Fitting an antibody to a charged helix-turn-helix surface

How do you grip a surface that mixes positive and negative charges with a few greasy side chains? Every polar group you cover gives up water and needs a partner in return. That is the problem posed by our target, a DNA-binding helix-turn-helix protein from Alistipes, and our binder is an antibody Fv. Binding measurements have no role here: every structure and outcome is a computed prediction.

Target: MYSIDIREFRRANKMTQQELADYFGVVQGFISNMENGREKVPDKYISKILGDPNVDSSMVKAVAPENEVKMPREVFDKFSLLLETISSQQGTIADQQKVNAEQGRLIADMYQKIDRLTSLGSRTARTEDDAGCAAAK

Starting design: VH: QVQLQQSGAELARPGASVKLSCKATGYTFTKNVMQWVKQRPGQGMEWIGAINPGFNIIRYTQKFKGKATLTADKSSSTAFMQLRSLASEDSAVYYCARDAKKYFLIGMDYWGQGTTLTVSS VL: QAVVTQESALTTSPGETVTLTCRSSTGAVTDDDYANWVQEKPDHLFTGLIGGTSNRIPGVPARFSGSLIGDKAALTITGAQTEDEAIYFCALDLVDYVVFGGGTKLTVL

Here is the predicted structure of the unmutated complex.
Amino acid sequence: MYSIDIREFRRANKMTQQELADYFGVVQGFISNMENGREKVPDKYISKILGDPNVDSSMVKAVAPENEVKMPREVFDKFSLLLETISSQQGTIADQQKVNAEQGRLIADMYQKIDRLTSLGSRTARTEDDAGCAAAK
Amino acid sequence: QVQLQQSGAELARPGASVKLSCKATGYTFTKNVMQWVKQRPGQGMEWIGAINPGFNIIRYTQKFKGKATLTADKSSSTAFMQLRSLASEDSAVYYCARDAKKYFLIGMDYWGQGTTLTVSS
Amino acid sequence: QAVVTQESALTTSPGETVTLTCRSSTGAVTDDDYANWVQEKPDHLFTGLIGGTSNRIPGVPARFSGSLIGDKAALTITGAQTEDEAIYFCALDLVDYVVFGGGTKLTVL
């Protein structure tokens, strides 16, 4: 189960309510109701944010189903903030891992291209610079 | 570490157009809004507009609608601003600035070094 | 259109507490205006300090804090240091546009 402050998300992305409605494939009034608290944000739309590699998902937080909570509201609010921080840090780590994997694929592609070119030019003597052609991208 | 590298100084004639660039490194370009700001000597800061490359959303202040065109190239992580119909009042330093997006944090956290545009007759 | 007003200049001494203010022509500054503060040092070196009224941007010294005081946004420097001599801009992030104040030149003597 997930939650998001949809108004803060929209404002952070410089979107109008209509533009966010277009992104979710809904009418603008549905966005207005979610921002005013008249309707909750369905997990389906939060999942669209989480699944979009071009969109920051750090404002999405995981919440437990509504259970009996025996802690003071102040402690609950602090715990919720800690979970938001952890979720944001995990998203950042995942983004960095995707960047690292992409860089690795680009490096591998470059090596494959160099190897094909070296094979085509079989008369080319090995040089000290062959080892230096490992530059990223 | 986040860096915004802006293109070099421009000298232009009245009526011409110029395209300024802002190359972003150290973060995922599509996940943050990029803002553009004008600073004239001895004057305050003037917000031009913003581009959100993740949603393909562009905003302009009214004064710059029709003057400025914001674009972004996701593959090069570069934001661009084109200014057209240049006049002497367009002579300024132009900045790109990344909008911070952590936990109710809306504000400009990293700034480019600025591009000086001089429009002379 | 909103006009944002700041003190044009303030002078303080090392170790003192100084508060810069940011007023809107359209009414009281609230959390919905997302007041943010930017520092300009010589050679056009801009650094974000505060976003969303009171949220310190990572890496900013703890002596910088943001708040709402009365109907204005405020930047407080608790224990000013000589390197804090700079121009400080307030900006309000309104729905359709951002408005900057004229900037406050802070002198630390």

Numbering runs sequentially along each chain rather than by an antibody scheme. Binder residues are marked VH or VL, and unmarked residues belong to the target. The site includes a helix carrying Arg7, Glu8 and Arg11, a loop from Lys14 to Thr16, helical Glu19 and Tyr23, and another loop from Pro53 to Asp56.

Round 1. We begin with VH Thr30 to Pro in CDR-H1 and VH Tyr103 to Pro in CDR-H3. The threonine touches Asn54 and hydrogen-bonds to its backbone, while the tyrosine rests on Glu84. Predicted binding is stronger, and we keep both. VH Pro30 still touches Asn54, without the hydrogen bond, and VH Pro103 meets Met59. Stiffer loops may help, though we cannot credit either proline alone.

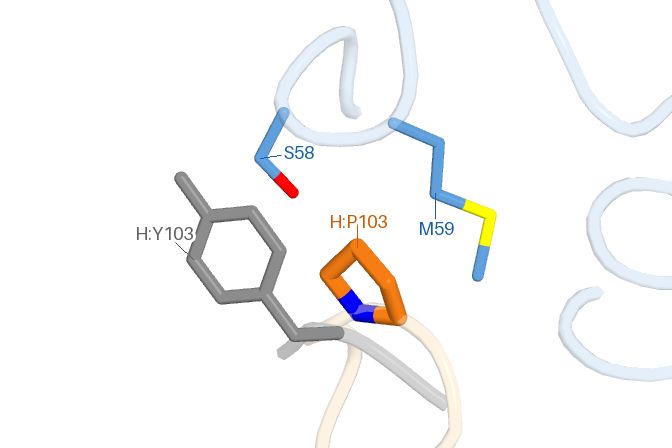
VH Tyr103 to Pro near Ser58 and Met59, with the old binder overlaid on the new pose; the old side chain is gray, the new one orange and target residues blue. In every panel, a dashed line is a polar contact in that particular model; the description keeps to bonds found in a majority of the models.

Round 2. Next come VH Pro30 to Ser and VH Phe55 to Ile. The proline touches Asn54, and the phenylalanine, in CDR-H2, nestles among Phe9, Asn13, Met15, Tyr23 and Val55. Predicted binding is much weaker. The serine still reaches Asn54, but the isoleucine retains only Met15, which VH Ile57 no longer touches. A short, branched side chain probably cannot fill this largely hydrophobic patch as the ring does.

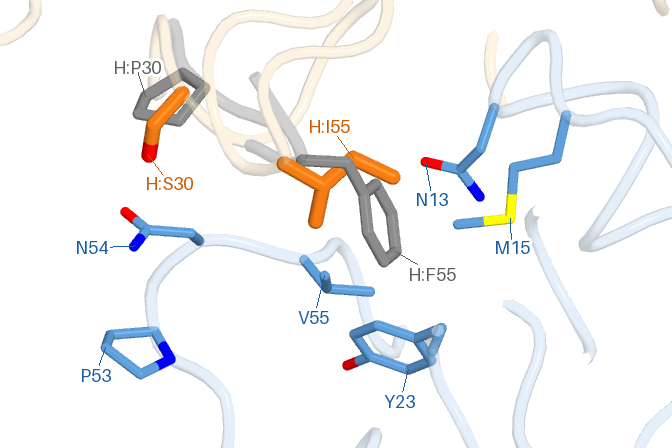
VH Phe55 to Ile and VH Pro30 to Ser near Met15, Tyr23 and Asn54, with the old binder overlaid on the new pose.

Round 3. Now take VH Lys31 to His and VH Lys102 to Glu. The first lysine lies against Val55 and Asp56, and the second just grazes Met59. The pair gives stronger predicted binding and joins the best design so far. VH His31 keeps both contacts, adds Asn54 and Gln90, and hydrogen-bonds to the Pro53 backbone. The glutamate remains peripheral, so the compact polar ring is the likelier contributor.

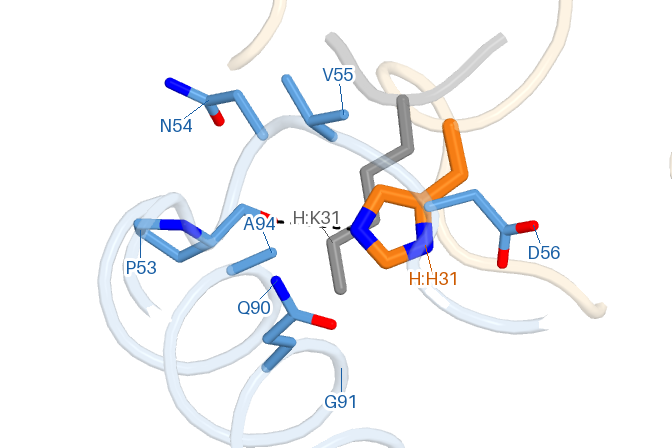
VH Lys31 to His beside the Pro53 to Asp56 loop and Gln90.

Round 4. The replacements are VH Gly54 to Arg, where the glycine skims Asn54, and VH Asp99 to Pro, where the aspartate forms a salt bridge with Lys14. Predicted binding is far weaker, with no reliable model of the complex. Arginine may crowd the CDR-H2 turn, and proline cannot supply the charge that paired with Lys14.

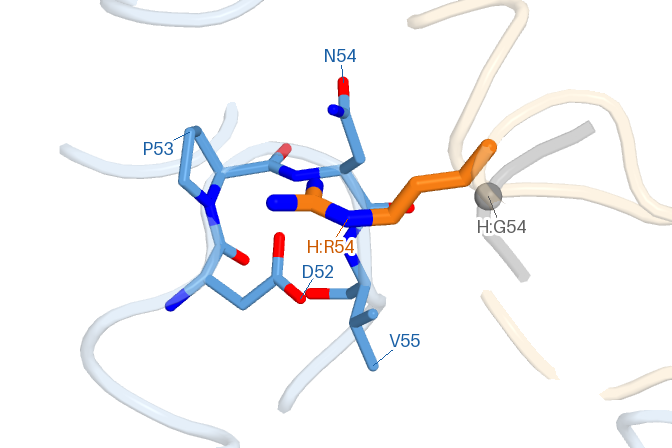
VH Gly54 to Arg near Pro53, Asn54 and Val55, overlaid on the earlier pose.

Round 5. Here we combine VH Gly54 to Leu, again beside Asn54, with VL Tyr34 to Gln. This CDR-L1 tyrosine hydrogen-bonds to Arg7 and Glu8 and lies against Glu8 and Arg11. The result is much weaker predicted binding, and the binder's placement is uncertain. Lost aromatic packing could be responsible, as could bulk where glycine stood.

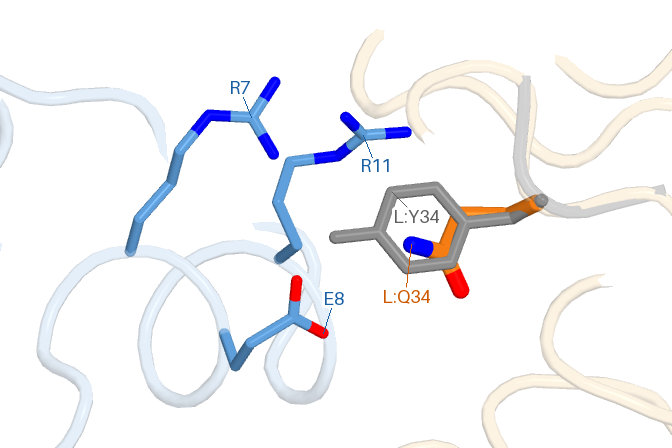
VL Tyr34 to Gln near Arg7, Glu8 and Arg11, overlaid on the earlier pose.

Round 6. Consider VH Arg59 to Glu with VH Ile106 to Pro. The arginine, in CDR-H2, forms a salt bridge with Glu19 and a hydrogen bond to the Lys14 backbone; the isoleucine covers Arg11 and Ala12. Predicted binding weakens sharply, leaving no trustworthy pose. An acid facing Glu19 would plausibly be repelled, and proline may also distort CDR-H3.

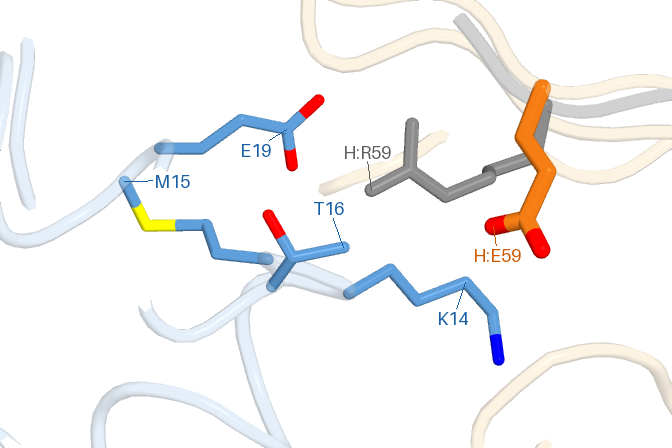
VH Arg59 to Glu near Lys14 and Glu19, overlaid on the earlier pose.

Round 7. We try VH Arg59 to Asp, at that same partner of Glu19 and Lys14, with VL Val95 to Ile, where the CDR-L3 valine touches Arg11. Predicted binding is far weaker, and the model settles on no dependable arrangement. Since valine to isoleucine is a modest change, suspicion falls mainly on the reversed charge.

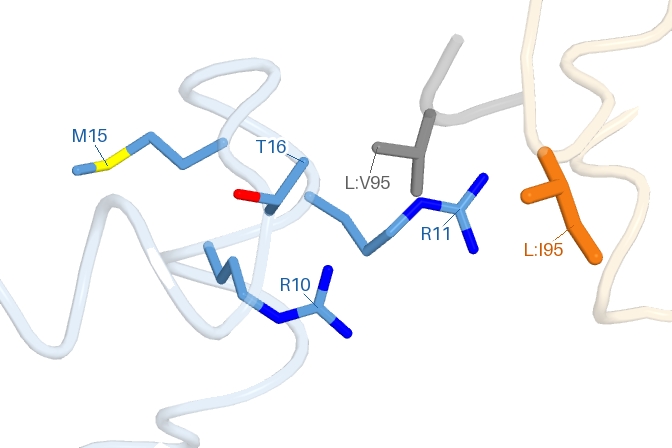
VL Val95 to Ile near Arg11, Met15 and Thr16, overlaid on the earlier pose.

Round 8. This round pairs VH Ile57 to Tyr with VL Asp93 to Gln. The isoleucine sits on Met15 and Glu19. The aspartate forms a salt bridge with Lys14, and its backbone hydrogen-bonds to Arg11. Much weaker predicted binding follows. The tyrosine keeps both neighbours and the backbone bond survives, but glutamine offers Lys14 only a neutral hydrogen bond, and VH Asn52 loses a bond to Asn13. The missing charge may matter, as may the ring's bulk.

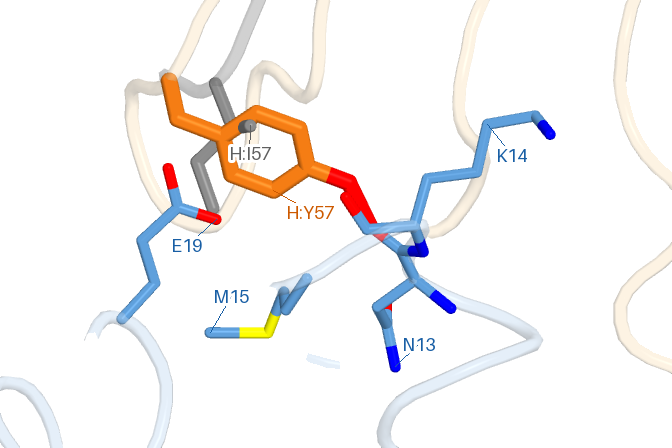
VH Ile57 to Tyr beside Met15 and Glu19.

Round 9. Now we make VH His31 to Asn and VH Phe104 to Lys. The histidine spans Pro53 to Asp56 and reaches Gln90, while the phenylalanine leans on Glu8. Predicted binding is much weaker. The asparagine contacts only Asp56, bonding to its backbone, and the lysine finds no lasting partner despite its charge. Both rings probably supplied packing that these replacements lack.

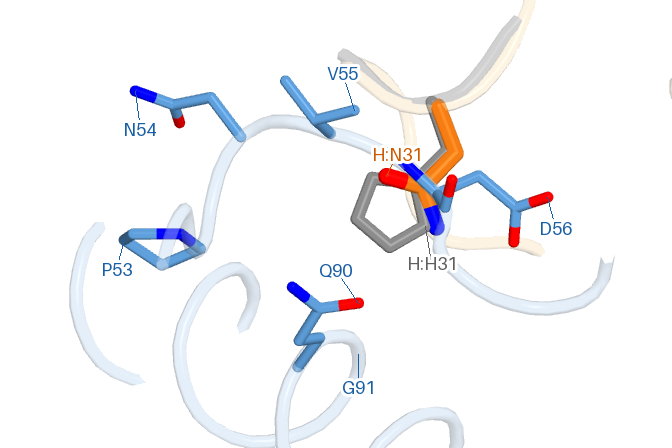
VH His31 to Asn beside the Pro53 to Asp56 loop and Gln90.

Round 10. Next are VH Ile57 to Leu, at the contact with Met15 and Glu19, and VH Lys101 to Arg. This CDR-H3 lysine hydrogen-bonds to Asn13 and touches Asp56. Predicted binding is essentially unchanged, so neither is kept. Leucine preserves the packing, and arginine trades the Asn13 bond for a salt bridge with Asp56, apparently an even exchange.

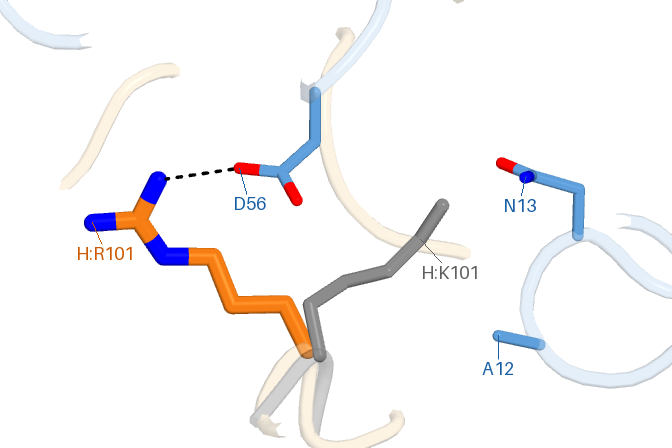
VH Lys101 to Arg near Ala12, Asn13 and Asp56.

Round 11. We turn to VH Lys101 to Asn and VL Tyr34 to His. The lysine contacts Asn13 and Asp56, and the tyrosine contacts Arg7, Glu8 and Arg11. Predicted binding comes out weaker. The asparagine keeps only Asp56, while the histidine bonds to Glu8 and Arg11 but misses Arg7. Lys14 also loses its contacts with VH Gln35 and VH Asp99. The smaller ring's shorter reach is one possible cause.

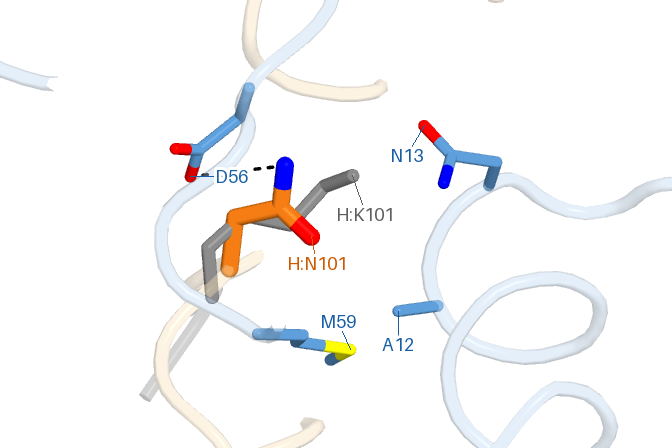
VH Lys101 to Asn near Asn13 and Asp56.

Round 12. Take VH Ile57 to Met, over Met15 and Glu19, with VL Asp32 to Glu. This CDR-L1 aspartate forms a salt bridge with Arg7, and its backbone bonds to Arg11. The pair weakens predicted binding. Methionine keeps both contacts, but glutamate only brushes the two arginines. The charge is the same, which suggests that side-chain length matters here.

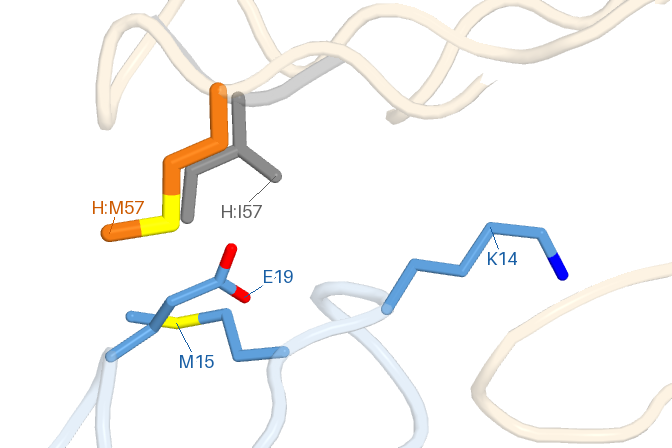
VH Ile57 to Met near Lys14, Met15 and Glu19.

Round 13. Both replacements fall in CDR-H2: VH Gly54 to Pro, at the edge of Asn54, and VH Ile57 to Lys, over Met15 and Glu19. Predicted binding is far weaker, with no credible pose. Every replacement of this glycine so far has gone this way, hinting that the turn needs its small size or flexibility, although each came with a second change.

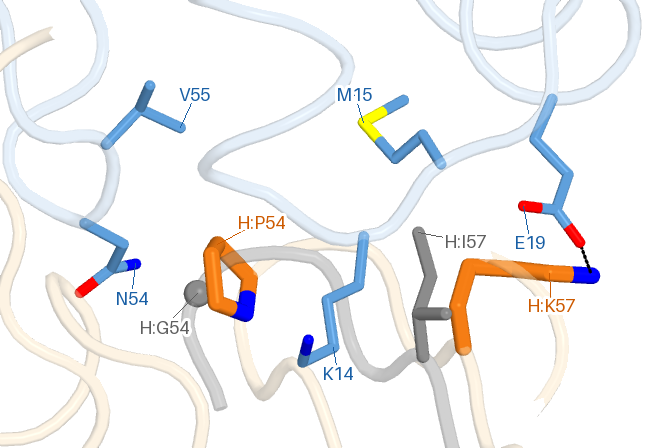
VH Ile57 to Lys and VH Gly54 to Pro near Met15, Glu19 and Asn54.

Round 14. In CDR-H3 we try VH Lys101 to Ile and VH Pro103 to Asp. The lysine contacts Asn13 and Asp56, and the proline now only skims Met59. Predicted binding stays about level, and we keep neither. Isoleucine rests on Ala12 and Asp56, while aspartate grazes Met59 and Lys61. Packing may compensate for the lost hydrogen bond, so a positive charge seems optional at VH position 101.

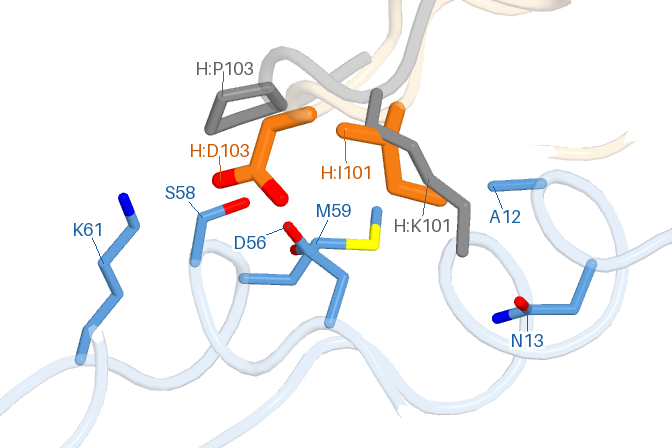
VH Lys101 to Ile and VH Pro103 to Asp near Ala12, Asp56, Met59 and Lys61.

Round 15. Here are VH His31 to Tyr and VH Arg59 to Asn. The histidine bonds to the Pro53 backbone and packs along that loop; the arginine holds Glu19 and Lys14. Predicted binding is weaker. Tyrosine preserves the packing and bonds to the Gln90 backbone instead, but asparagine scarcely reaches Lys14 and loses Glu19. The missing salt bridge is the likelier cost.

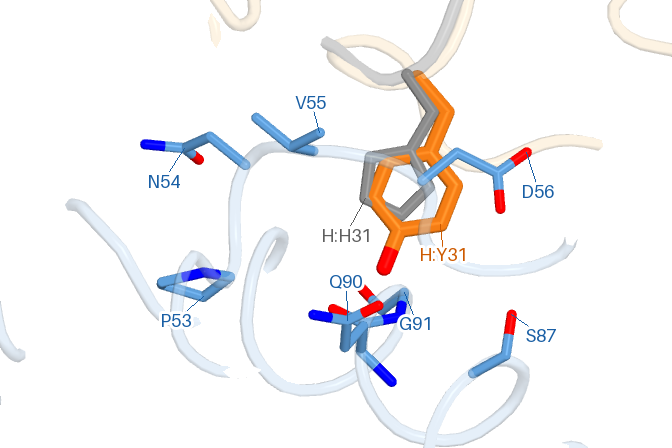
VH His31 to Tyr near Pro53, Asn54, Asp56 and Gln90.

Round 16. We pair VH Arg59 to Pro with VH Asp99 to Gly, replacing salt-bridge partners of Glu19 and Lys14 respectively. Predicted binding becomes much weaker. Proline only grazes Lys14, and glycine makes no persistent contact. VL Asp93 gains a salt bridge with Arg11, but that apparently cannot offset the lost bridges and any backbone strain.

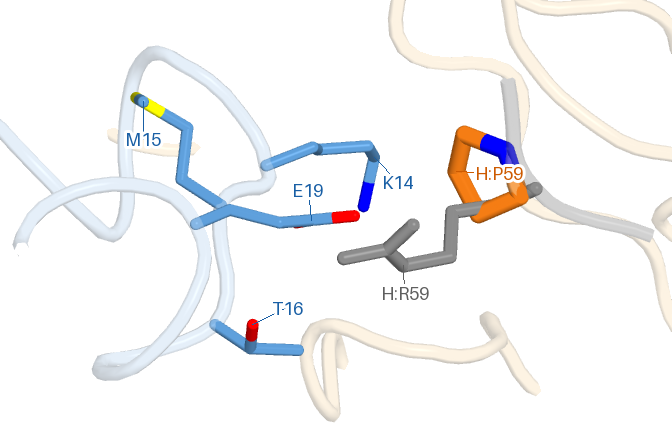
VH Arg59 to Pro near Lys14 and Glu19.

Round 17. Over in CDR-L3, we make VL Asp96 to Lys and VL Val98 to Thr. The aspartate has no stable target contact, and the valine just brushes Lys14. Predicted binding is stronger, and both are kept. The lysine lies against Thr16, the threonine hydrogen-bonds to Lys14, and VL Val95 gains Met15 and Thr16. Lys14 loses VH Gln35 and VH Asp99, and a bond from VH Asn52 to Asn13 goes too. A closer fit of CDR-L3 to this loop seems to outweigh those losses.

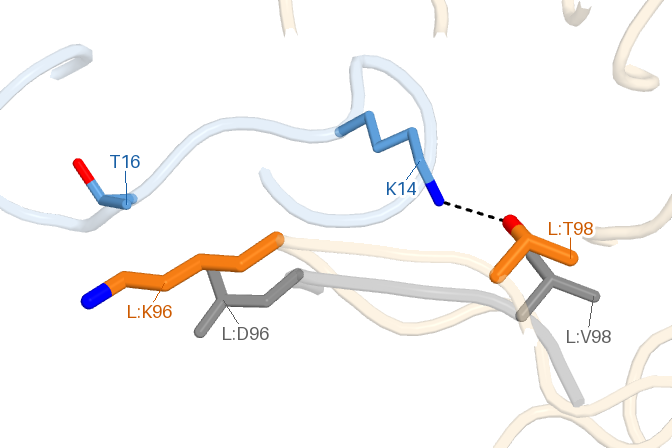
VL Val98 to Thr and VL Asp96 to Lys beside Lys14 and Thr16.

The best design overall combines rounds 1, 3 and 17, carrying VH Pro30, His31, Glu102 and Pro103 together with VL Lys96 and Thr98. Its predicted binding is much stronger than the starting design's, and its interface is modelled with confidence.

Final design: VH: QVQLQQSGAELARPGASVKLSCKATGYTFPHNVMQWVKQRPGQGMEWIGAINPGFNIIRYTQKFKGKATLTADKSSSTAFMQLRSLASEDSAVYYCARDAKEPFLIGMDYWGQGTTLTVSS VL: QAVVTQESALTTSPGETVTLTCRSSTGAVTDDDYANWVQEKPDHLFTGLIGGTSNRIPGVPARFSGSLIGDKAALTITGAQTEDEAIYFCALDLVKYTVFGGGTKLTVL

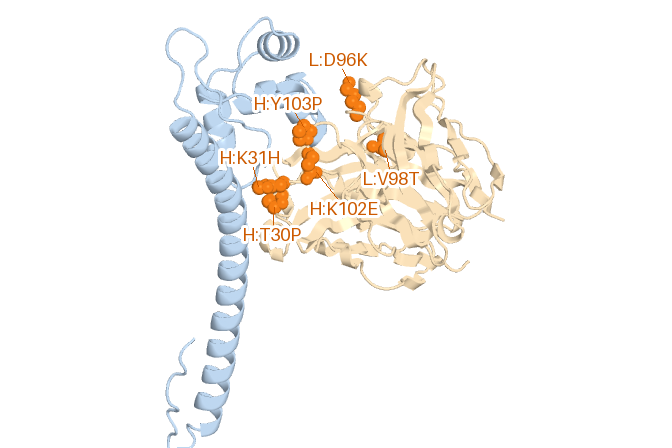
The whole final complex, with the target pale blue, the binder pale orange and side chains that differ from the start as orange spheres.

So what does this target want? Remembering that replacements always came in pairs, the predictions favor an aromatic ring at VH 55 for the patch around Met15 and Tyr23, with an aliphatic neighbour at VH 57. They favor arginine at VH 59 facing Glu19, and histidine at VH 31 along the Pro53 loop. The first helix suits a short acid at VL 32, tyrosine at VL 34 and hydrophobic packing from VH Phe104 and VH Ile106. The Lys14 loop suits aspartate at VL 93, a small hydroxyl at VL 98 and contact from VL Val95 and VL Lys96.

VH positions 101 and 103 appear more forgiving. The predictions argue against acids facing Glu19, giving up the interface rings, neutralizing VL Asp93 or lengthening VL Asp32, and replacing VH Gly54.